The target was tRNA (guanine-N(1)-)-methyltransferase from Xanthomonas axonopodis pv. citri, an enzyme that methylates a guanine in transfer RNA. The site combined a proline-rich loop, a leucine-bearing helix and a short strand, with charged residues and exposed backbone nearby.

Target sequence: MRIDVISLFPEFIAQCAAFGVVGRAQERGLLELQGWNPREHAQGNYRRVDDRPFGGGPGMVMLIEPLRACLDAVQAADARPAPVIYLSPQGRPLTQVLARELAQLPRMVLVCGRYEGVDERFLAQAVDMEISIGDYVLSGGELGAAVVVDVVARLQDGVLNDAESAAQDSFEGPQGLLDCPHYSHPATHAWGDVPDVLRSGNHAAIARWRRKQSLGRTWLRRPDLLDEAGLEKNDRRLLDEFRRELAPGDEK

The starting design was a helical minibinder of 66 residues: MEKKKEEKKILKEALRYLEFLIKFLEDEVEKAKDKGDDYAEKILKRKLNRKLKYFEEYLEKLKKLQ

Modelled complex:
Amino acid sequence: MRIDVISLFPEFIAQCAAFGVVGRAQERGLLELQGWNPREHAQGNYRRVDDRPFGGGPGMVMLIEPLRACLDAVQAADARPAPVIYLSPQGRPLTQVLARELAQLPRMVLVCGRYEGVDERFLAQAVDMEISIGDYVLSGGELGAAVVVDVVARLQDGVLNDAESAAQDSFEGPQGLLDCPHYSHPATHAWGDVPDVLRSGNHAAIARWRRKQSLGRTWLRRPDLLDEAGLEKNDRRLLDEFRRELAPGDEK
Amino acid sequence: MEKKKEEKKILKEALRYLEFLIKFLEDEVEKAKDKGDDYAEKILKRKLNRKLKYFEEYLEKLKKLQ
């Protein structure tokens, strides 16, 4: 996959992408990441990228023409079509569902705003999508772009040990459930013991327990993620079992 | 022949991208309509119609290469 990032600080995205899973994805050629600075595409002697807003007010607004010229250069660098995505709190919330959809694309272009934002006409004419990483004000879109790069990079084939490991993470699977609890050595500890089922060697019982925990924790902690009416018969049975086990005086 | 195979690959990738973006824009148009956001609905419909036009054009180009 190729990702092009338009930012006044392309070095920030390069640094964010240099480590761990994302860094290995680039080293393996599974992710190609290119930064582009609109200042290098600005016209005139001043190379100006911003100006005061019409109608007055504090701050500055990113200009159309430096962004358009930069975007033209980005589009010329690779023939693969890509959505032009602006990072904004006004955008569609980024979810694992959307991340999986984006990860299927061969290319995307991420646009990072600074100052008060970009000229509205650029958003209306040149931007295909707006994506939000949450309901907070950031100093720029670069943190949002870094989140998009990370969640998409880990979904590329060959980046993780296998695709099943990625599918077993939180917000994965048909229902998008929370993860089950995890335990490792030692089996006994002053802070508690590993649940007996996980020590049993019964893989069917372990898988059943893990599924029950994911359903039950999602129901208890994040009911907004659970379509209870849409549960399959076996999953509904497991959730009902979890609820019964939550009653006082029953530990398992 | 190699150029035709590469052009087919690019067109298929373009059609996949357009399918995703058309579905995304259709959903965003519906949301804007439900909220009564007339400005957003107008802008999103224009973007959607442009992508639908490109989809039909690229589909026609792909048929001619087969």
């Amino acid at each position: 996959m190729r990702i092009d990032v338009i930012s006044l600080f392309p070095e920030f995205i390069a640094q964010c992408a240099a480590f761990g899973v994302v860094g290995r994805a680039q080293e393996r050629g599974l992710l190609e990441l290119q930064g582009w600075n609109p200042r290098e595409h600005a016209q005139g002697n001043y190379r100006r990228v911003d100006d005061r807003p019409f109608g007055g007010g504090p701050g500055m607004v990113m200009l159309i023409e430096p962004l358009r010229a930069c975007l033209d250069a980005v589009q010329a660098a690779d023939a693969r079509p890509a959505p032009v995505i602006y990072l904004s709190p006004q955008g569609r919330p980024l979810t694992q569902v959307l991340a999986r959809e984006l990860a299927q694309l061969p290319r995307m272009v991420l646009v990072c705003g600074r100052y008060e934002g970009v000229d509205e006409r650029f958003l209306a004419q040149a931007v295909d999508m707006e994506i939000s990483i949450g309901d907070y004000v950031l100093s720029g879109g670069e943190l949002g772009a870094a989140v998009v790069v990370d969640v998409v990079a880990r979904l590329q084939d060959g980046v993780l040990n296998d695709a099943e490991s990625a599918a077993q993470d939180s917000f994965e699977g048909p229902q998008g459930l929370l993860d089950c609890p995890h335990y490792s050595h030692p089996a006994t500890h002053a802070w508690g013991d590993v649940p007996d089922v996980l020590r049993s060697g019964n893989h069917a019982a372990i898988a059943r327990w893990r599924r029950k925990q994911s359903l039950g924790r999602t129901w208890l902690r994040r009911p907004d993620l659970l379509d209870e009416a849409g549960l399959e018969k076996n999953d509904r049975r497991l959730l009902d079992e979890f609820r019964r086990e939550l009653a006082p005086g029953d530990e398992k | 022949m190699e150029k035709k195979k590469e052009e087919k690959k690019i067109l298929k990738e373009a059609l996949r991208y357009l399918e995703f973006l058309i579905k995304f824009l259709e959903d965003e148009v519906e949301k804007a309509k439900d909220k009564g956001d007339d400005y957003a609905e107008k802008i999103l419909k224009r973007k959607l119609n442009r992508k639908l036009k490109y989809f039909e054009e690229y589909l026609e180009k792909l048929k001619k290469l087969q």

All structures and binding outcomes here were computed, and it would take experiments to confirm them. Each mutant was made from the best design so far and compared with it.

## Mutant 1: positions 43 and 47

With I to L at position 43 and K to R at position 47, predicted binding was greatly impaired. Both sat in the binder's second helix. L43 still rested against the target's A124, and R47 kept lysine's hydrogen bonds to the target backbone at L123 and V127, but lost its packing against A124. Arginine's broader tip may have fitted less well, though neither change was tested alone. The starting design stayed.

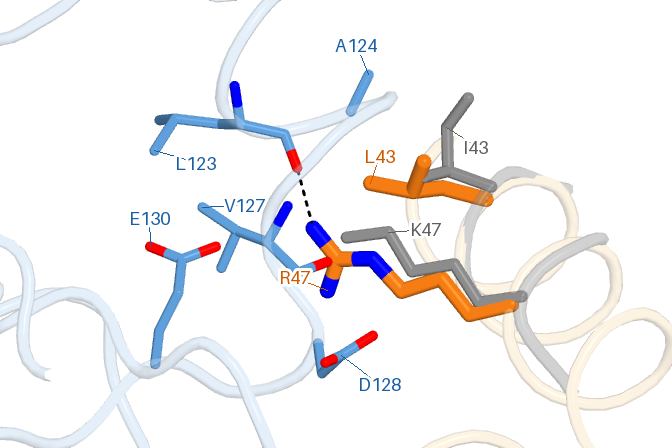
I to L at position 43 and K to R at position 47, with old side chains gray, new ones orange and target residues, including L123, A124 and V127, blue. Only one of the repeated predictions is pictured each time, with dashes for its possible hydrogen bonds; some don't hold up in repeat predictions, and the text doesn't count them.

## Mutant 2: position 17

Changing Y to M at position 17 was predicted to be favorable. From the first helix, tyrosine had lain against the target's P81, A82 and P83. Methionine kept those contacts and reached the target's L105, while the binder's L21 gained contact with P83. A flexible, nonpolar chain probably settled against this loop more easily than a rigid ring. This mutant became the best design so far.

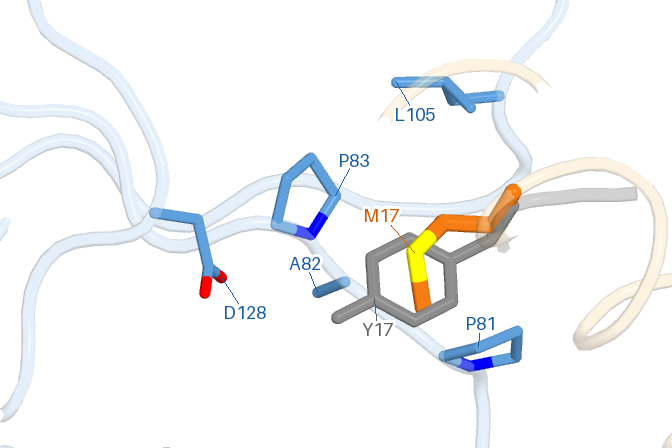
Y to M at position 17, beside target residues P81, A82, P83 and L105.

## Mutant 3: positions 31 and 47

Adding K to P at position 31 and K to Q at position 47 greatly loosened the modelled grip. Proline removed a positive charge near the target's R92, but it also tends to disrupt helices. Q47 hydrogen-bonded to the target backbone at A124 and V127, giving up the L123 bond and the A124 packing. Elsewhere, the binder's K23 gained a salt bridge to E101, while its E28 lost one to R92 and its M17 left L105. Either change could have been responsible, and neither was kept.

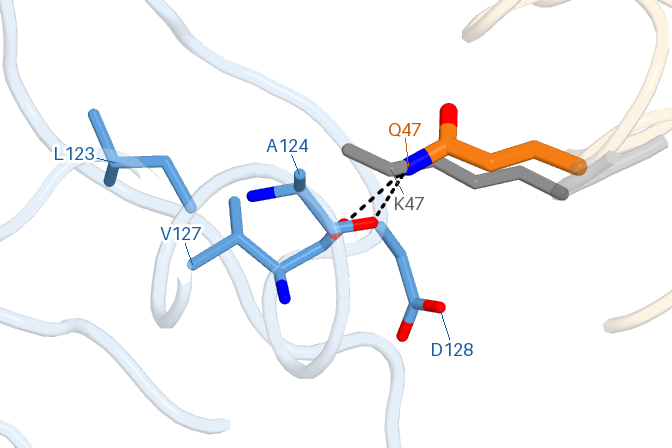
K to Q at position 47, near target residues L123, A124 and V127.

## Mutant 4: positions 20 and 21

Modelling F to Y at position 20 and L to M at position 21 suggested much poorer binding. In the first helix, F20 had nestled among the target's L98, E101, L102, L105 and M129. Y20 lost L98, and M21 lost leucine's contact with M129. The binder's D27 and E28 also lost their salt bridges to R92, although its R50 gained a hydrogen bond to the Q125 backbone. A hydroxyl may have suited this largely greasy patch poorly, but the methionine could also have contributed. Both were dropped.

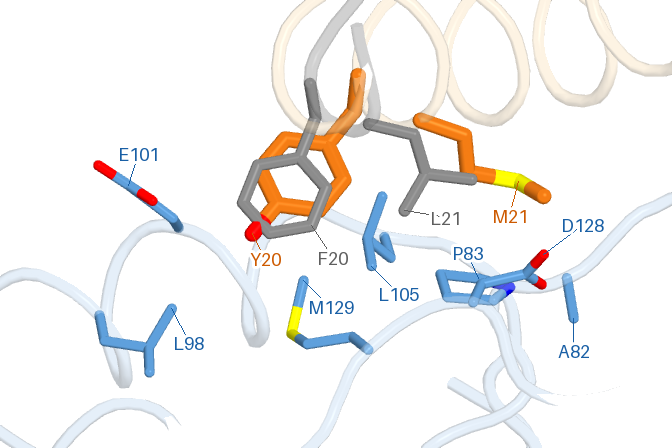
F to Y at position 20 and L to M at position 21, among target residues P83, L98, L105 and M129.

## Mutant 5: positions 24 and 39

Predicted binding was impaired by F to I at position 24 and Y to K at position 39. Like phenylalanine, I24 touched the target's R92 and M129. In the second helix, K39 lost tyrosine's hydrogen bond to the target's E120 and found no lasting partner, despite its complementary charge. The binder's M17 and I43 also slipped off L105 and A124, respectively. These scattered losses may have added up, and the mutant was set aside.

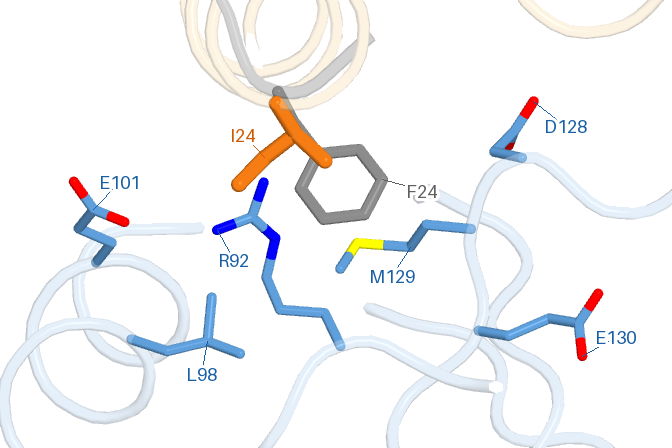
F to I at position 24, beside target residues R92 and M129.

## Mutant 6: positions 24 and 50

The pairing of F to D at position 24 and R to W at position 50 was computed to be unfavorable. D24 traded packing against the target's R92 and M129 for a salt bridge to R92, which parted from the binder's D27, E28 and K31. In the second helix, R50 had only grazed the target, and tryptophan made no stable contact. The new charge pair may have been a poor substitute for nonpolar packing. Neither change was carried forward.

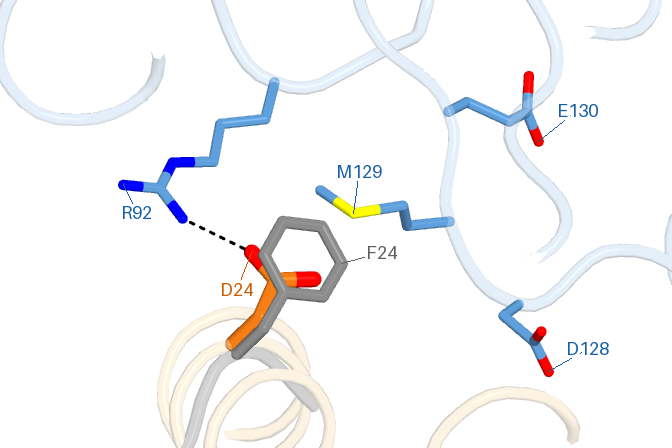
F to D at position 24, near target residues R92 and M129.

## Mutant 7: positions 25 and 28

Grafting L to H at position 25 and E to Q at position 28 onto the best design so far sharply weakened its predicted grip. L25 had only brushed the target's D128, whereas histidine hydrogen-bonded to its backbone. Neutral Q28, however, gave up the salt bridge to the target's R92. The binder's D27 lost its bridge too, and its Y39 lost the bond to E120. The new hydrogen bond apparently could not offset the wider disturbance, and both changes were discarded.

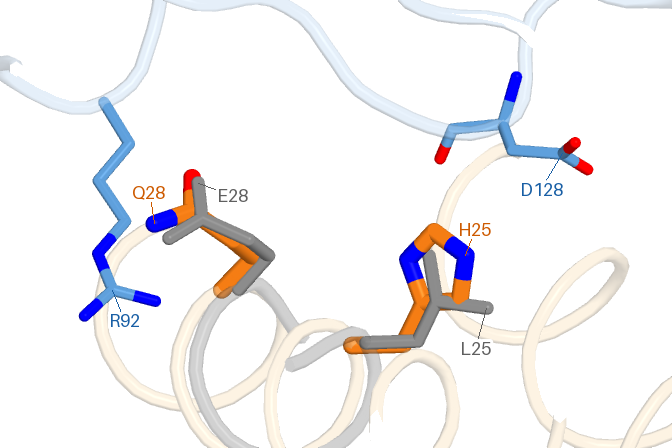
L to H at position 25 and E to Q at position 28, with target residues R92 and D128.

## Mutant 8: positions 20 and 27

Calculations for F to H at position 20 and D to Q at position 27 pointed to far poorer binding. The binder could not be placed reliably, so its new contacts were unknown. A smaller, polar ring plausibly suited the target's leucine patch badly, though removing the charge that had paired with the target's R92 may also have mattered. F20 and D27 stayed.

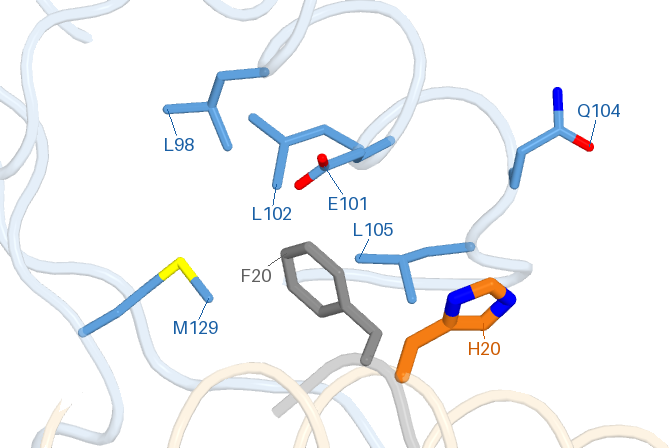
F to H at position 20, with target residues L98, L102, L105 and M129.

## Mutant 9: positions 43 and 47

With I to V at position 43 and K to F at position 47, expected binding was severely impaired. No trustworthy bound arrangement emerged. Valine shortened a side chain that had touched the target's A124, and phenylalanine removed the amine that had bonded to the target backbone. This pair alone could not separate the two effects, and it was rejected.

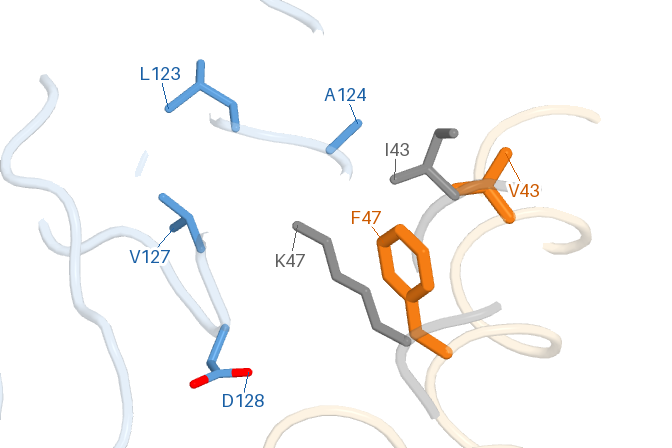
I to V at position 43 and K to F at position 47, with target residues L123, A124 and V127.

## Mutant 10: position 21

Changing L to G at position 21 was predicted to be strongly unfavorable. Leucine had sat against the target's P83, D128 and M129, and without it the binder's placement became uncertain. Glycine offers no side chain for packing and favors helices poorly, so both fit and fold may have suffered. L21 was retained.

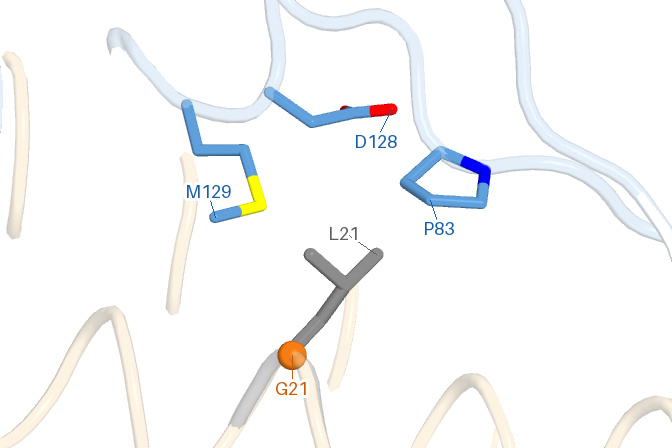
L to G at position 21, with the mutant laid onto the earlier design's pose beside target residues P83, D128 and M129.

## Mutant 11: position 47

Introducing K to F at position 47 alone greatly loosened the computed grip. Again there was no dependable complex, so this change was damaging even without the valine of mutant 9. A likely reason was that a bulky ring cannot donate hydrogen bonds to the backbone carbonyls of the target's L123 and V127. Lysine stayed.

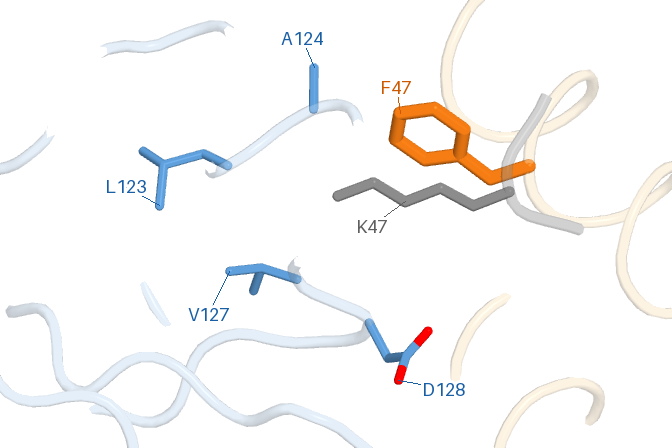
K to F at position 47, with target residues L123, A124, V127 and D128.

## Mutant 12: positions 10 and 24

Modelling I to L at position 10 and F to Y at position 24 suggested better binding. Early in the first helix, L10 settled against the target's A79, which isoleucine had scarcely reached. Y24 preserved the ring's contacts with the target's R92 and M129 and added a hydrogen bond to the E130 backbone. Either gain could have helped, and both changes joined M17 in the best design so far.

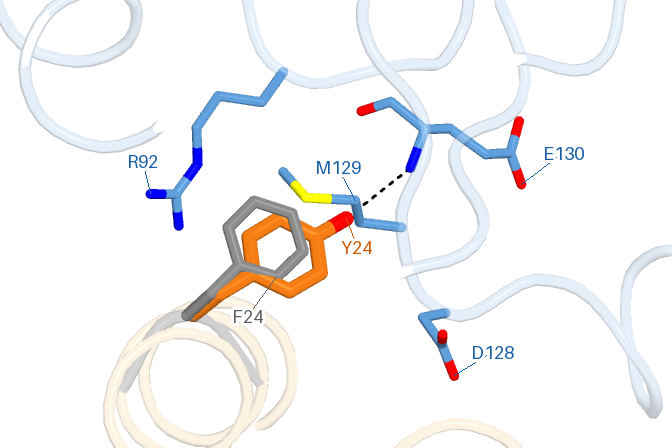
F to Y at position 24, beside target residues R92, M129 and E130.

## Mutant 13: position 13

Predicted binding was essentially preserved with E to Q at position 13. Both side chains reached from the first helix to the target's P81 and P106. Their similar shapes probably mattered more than charge against these uncharged rings. With no clear gain, E13 remained.

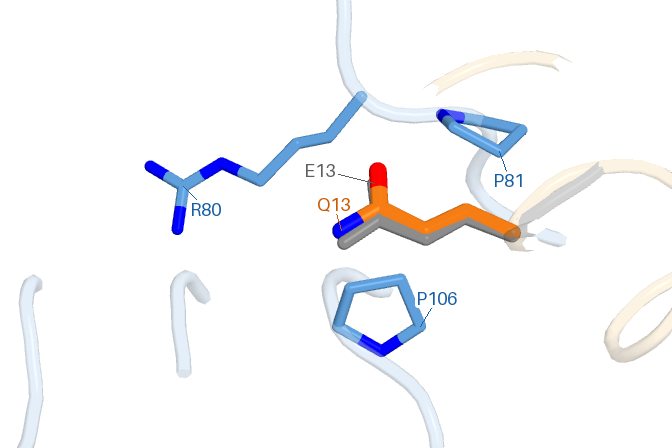
E to Q at position 13, near target residues R80, P81 and P106.

## Mutant 14: positions 24 and 28

Together, Y to R at position 24 and E to W at position 28 were computed to be highly unfavorable. R24 formed a salt bridge with the target's E101, abandoning tyrosine's packing and backbone bond. W28 lay against the target's R92 and M129, replacing glutamate's salt bridge to R92. A ring one helical turn away apparently could not make up for what was lost, and the mutant was dropped.

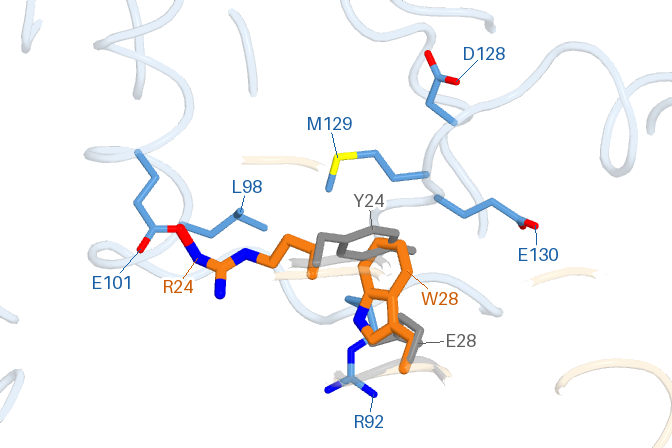
Y to R at position 24 and E to W at position 28, with target residues R92, E101 and M129.

## Mutant 15: position 24

Grafting Y to H at position 24 onto the best design so far left its predicted grip about the same. Histidine kept a ring against the target's R92 and M129 and hydrogen-bonded to R92 instead of E130. The binder's D27 and E28 lost their salt bridges to R92, while its K31 no longer sat near that like charge. Those bridges and the E130 bond therefore seemed replaceable in this setting. Y24 was kept.

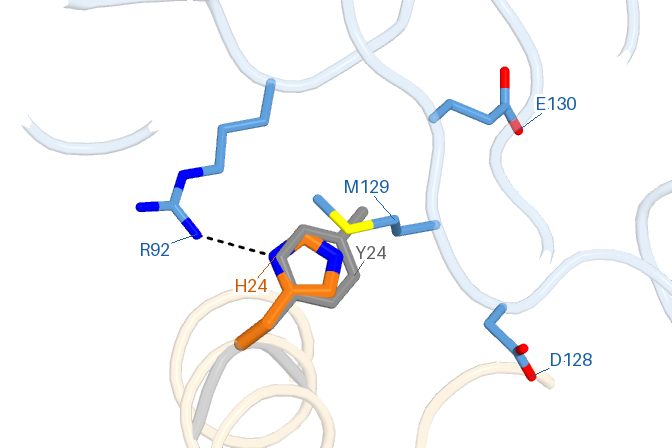
Y to H at position 24, beside target residues R92, M129 and E130.

## Mutant 16: positions 23 and 58

Calculations for K to R at position 23 and Y to N at position 58 suggested roughly unchanged binding. K23 had only skimmed the target's E101, and arginine made no lasting contact. Position 58, in the second helix, had no steady partner before or after. Both were probably too peripheral to matter much, and neither change was adopted.

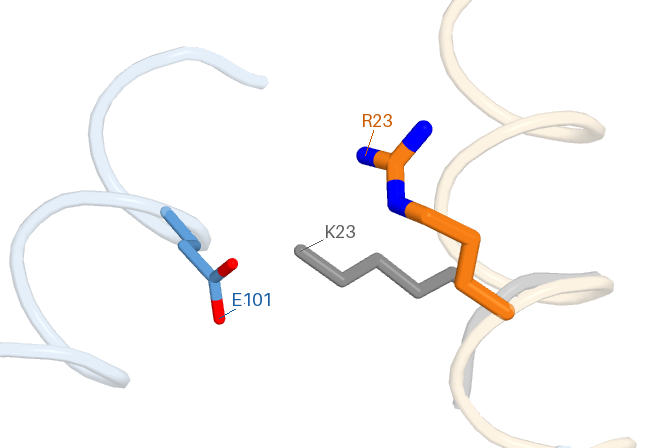
K to R at position 23, near the target's E101.

## What the predictions favored

The best design overall was mutant 12, which carried I to L at position 10, Y to M at position 17 and F to Y at position 24. It was predicted to bind better than the start, with a confidently modelled interface.

Final sequence: MEKKKEEKKLLKEALRMLEFLIKYLEDEVEKAKDKGDDYAEKILKRKLNRKLKYFEEYLEKLKKLQ

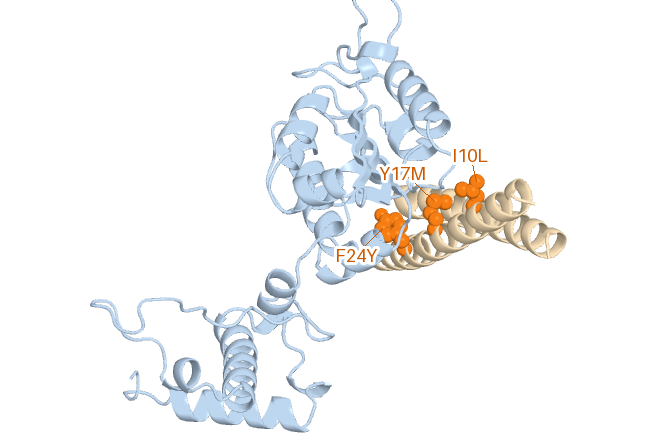
The final complex, with the target pale blue, the binder pale orange and side chains that differ from the start as orange spheres.

Along the binder's first helix, the predictions favored a nonpolar face: flexible M17 against the target's proline-rich loop, F20 in its leucine patch and L21 beside its P83. Position 24 did best with a ring against the target's R92 and M129. Tyrosine and histidine fared similarly there, and tyrosine's benefit over phenylalanine was never separated from that of L10.

On the second helix, the clearest preference was for K47, whose slender chain touched the target's A124 while its amine bonded to the backbone. Around this core, the binder's Y39, I43 and K51 met the target's E120, A124 and D128, respectively, and its D27 and E28 paired with R92. Positions 13, 23 and 58 tolerated the changes tried.

The predictions argued most directly against glycine at 21 and phenylalanine at 47. Paired changes also cautioned against more polar rings at 20, losing the ring at 24 and other replacements for K47. A new salt bridge or hydrogen bond was no guarantee of better predicted binding when existing contacts were lost along the way.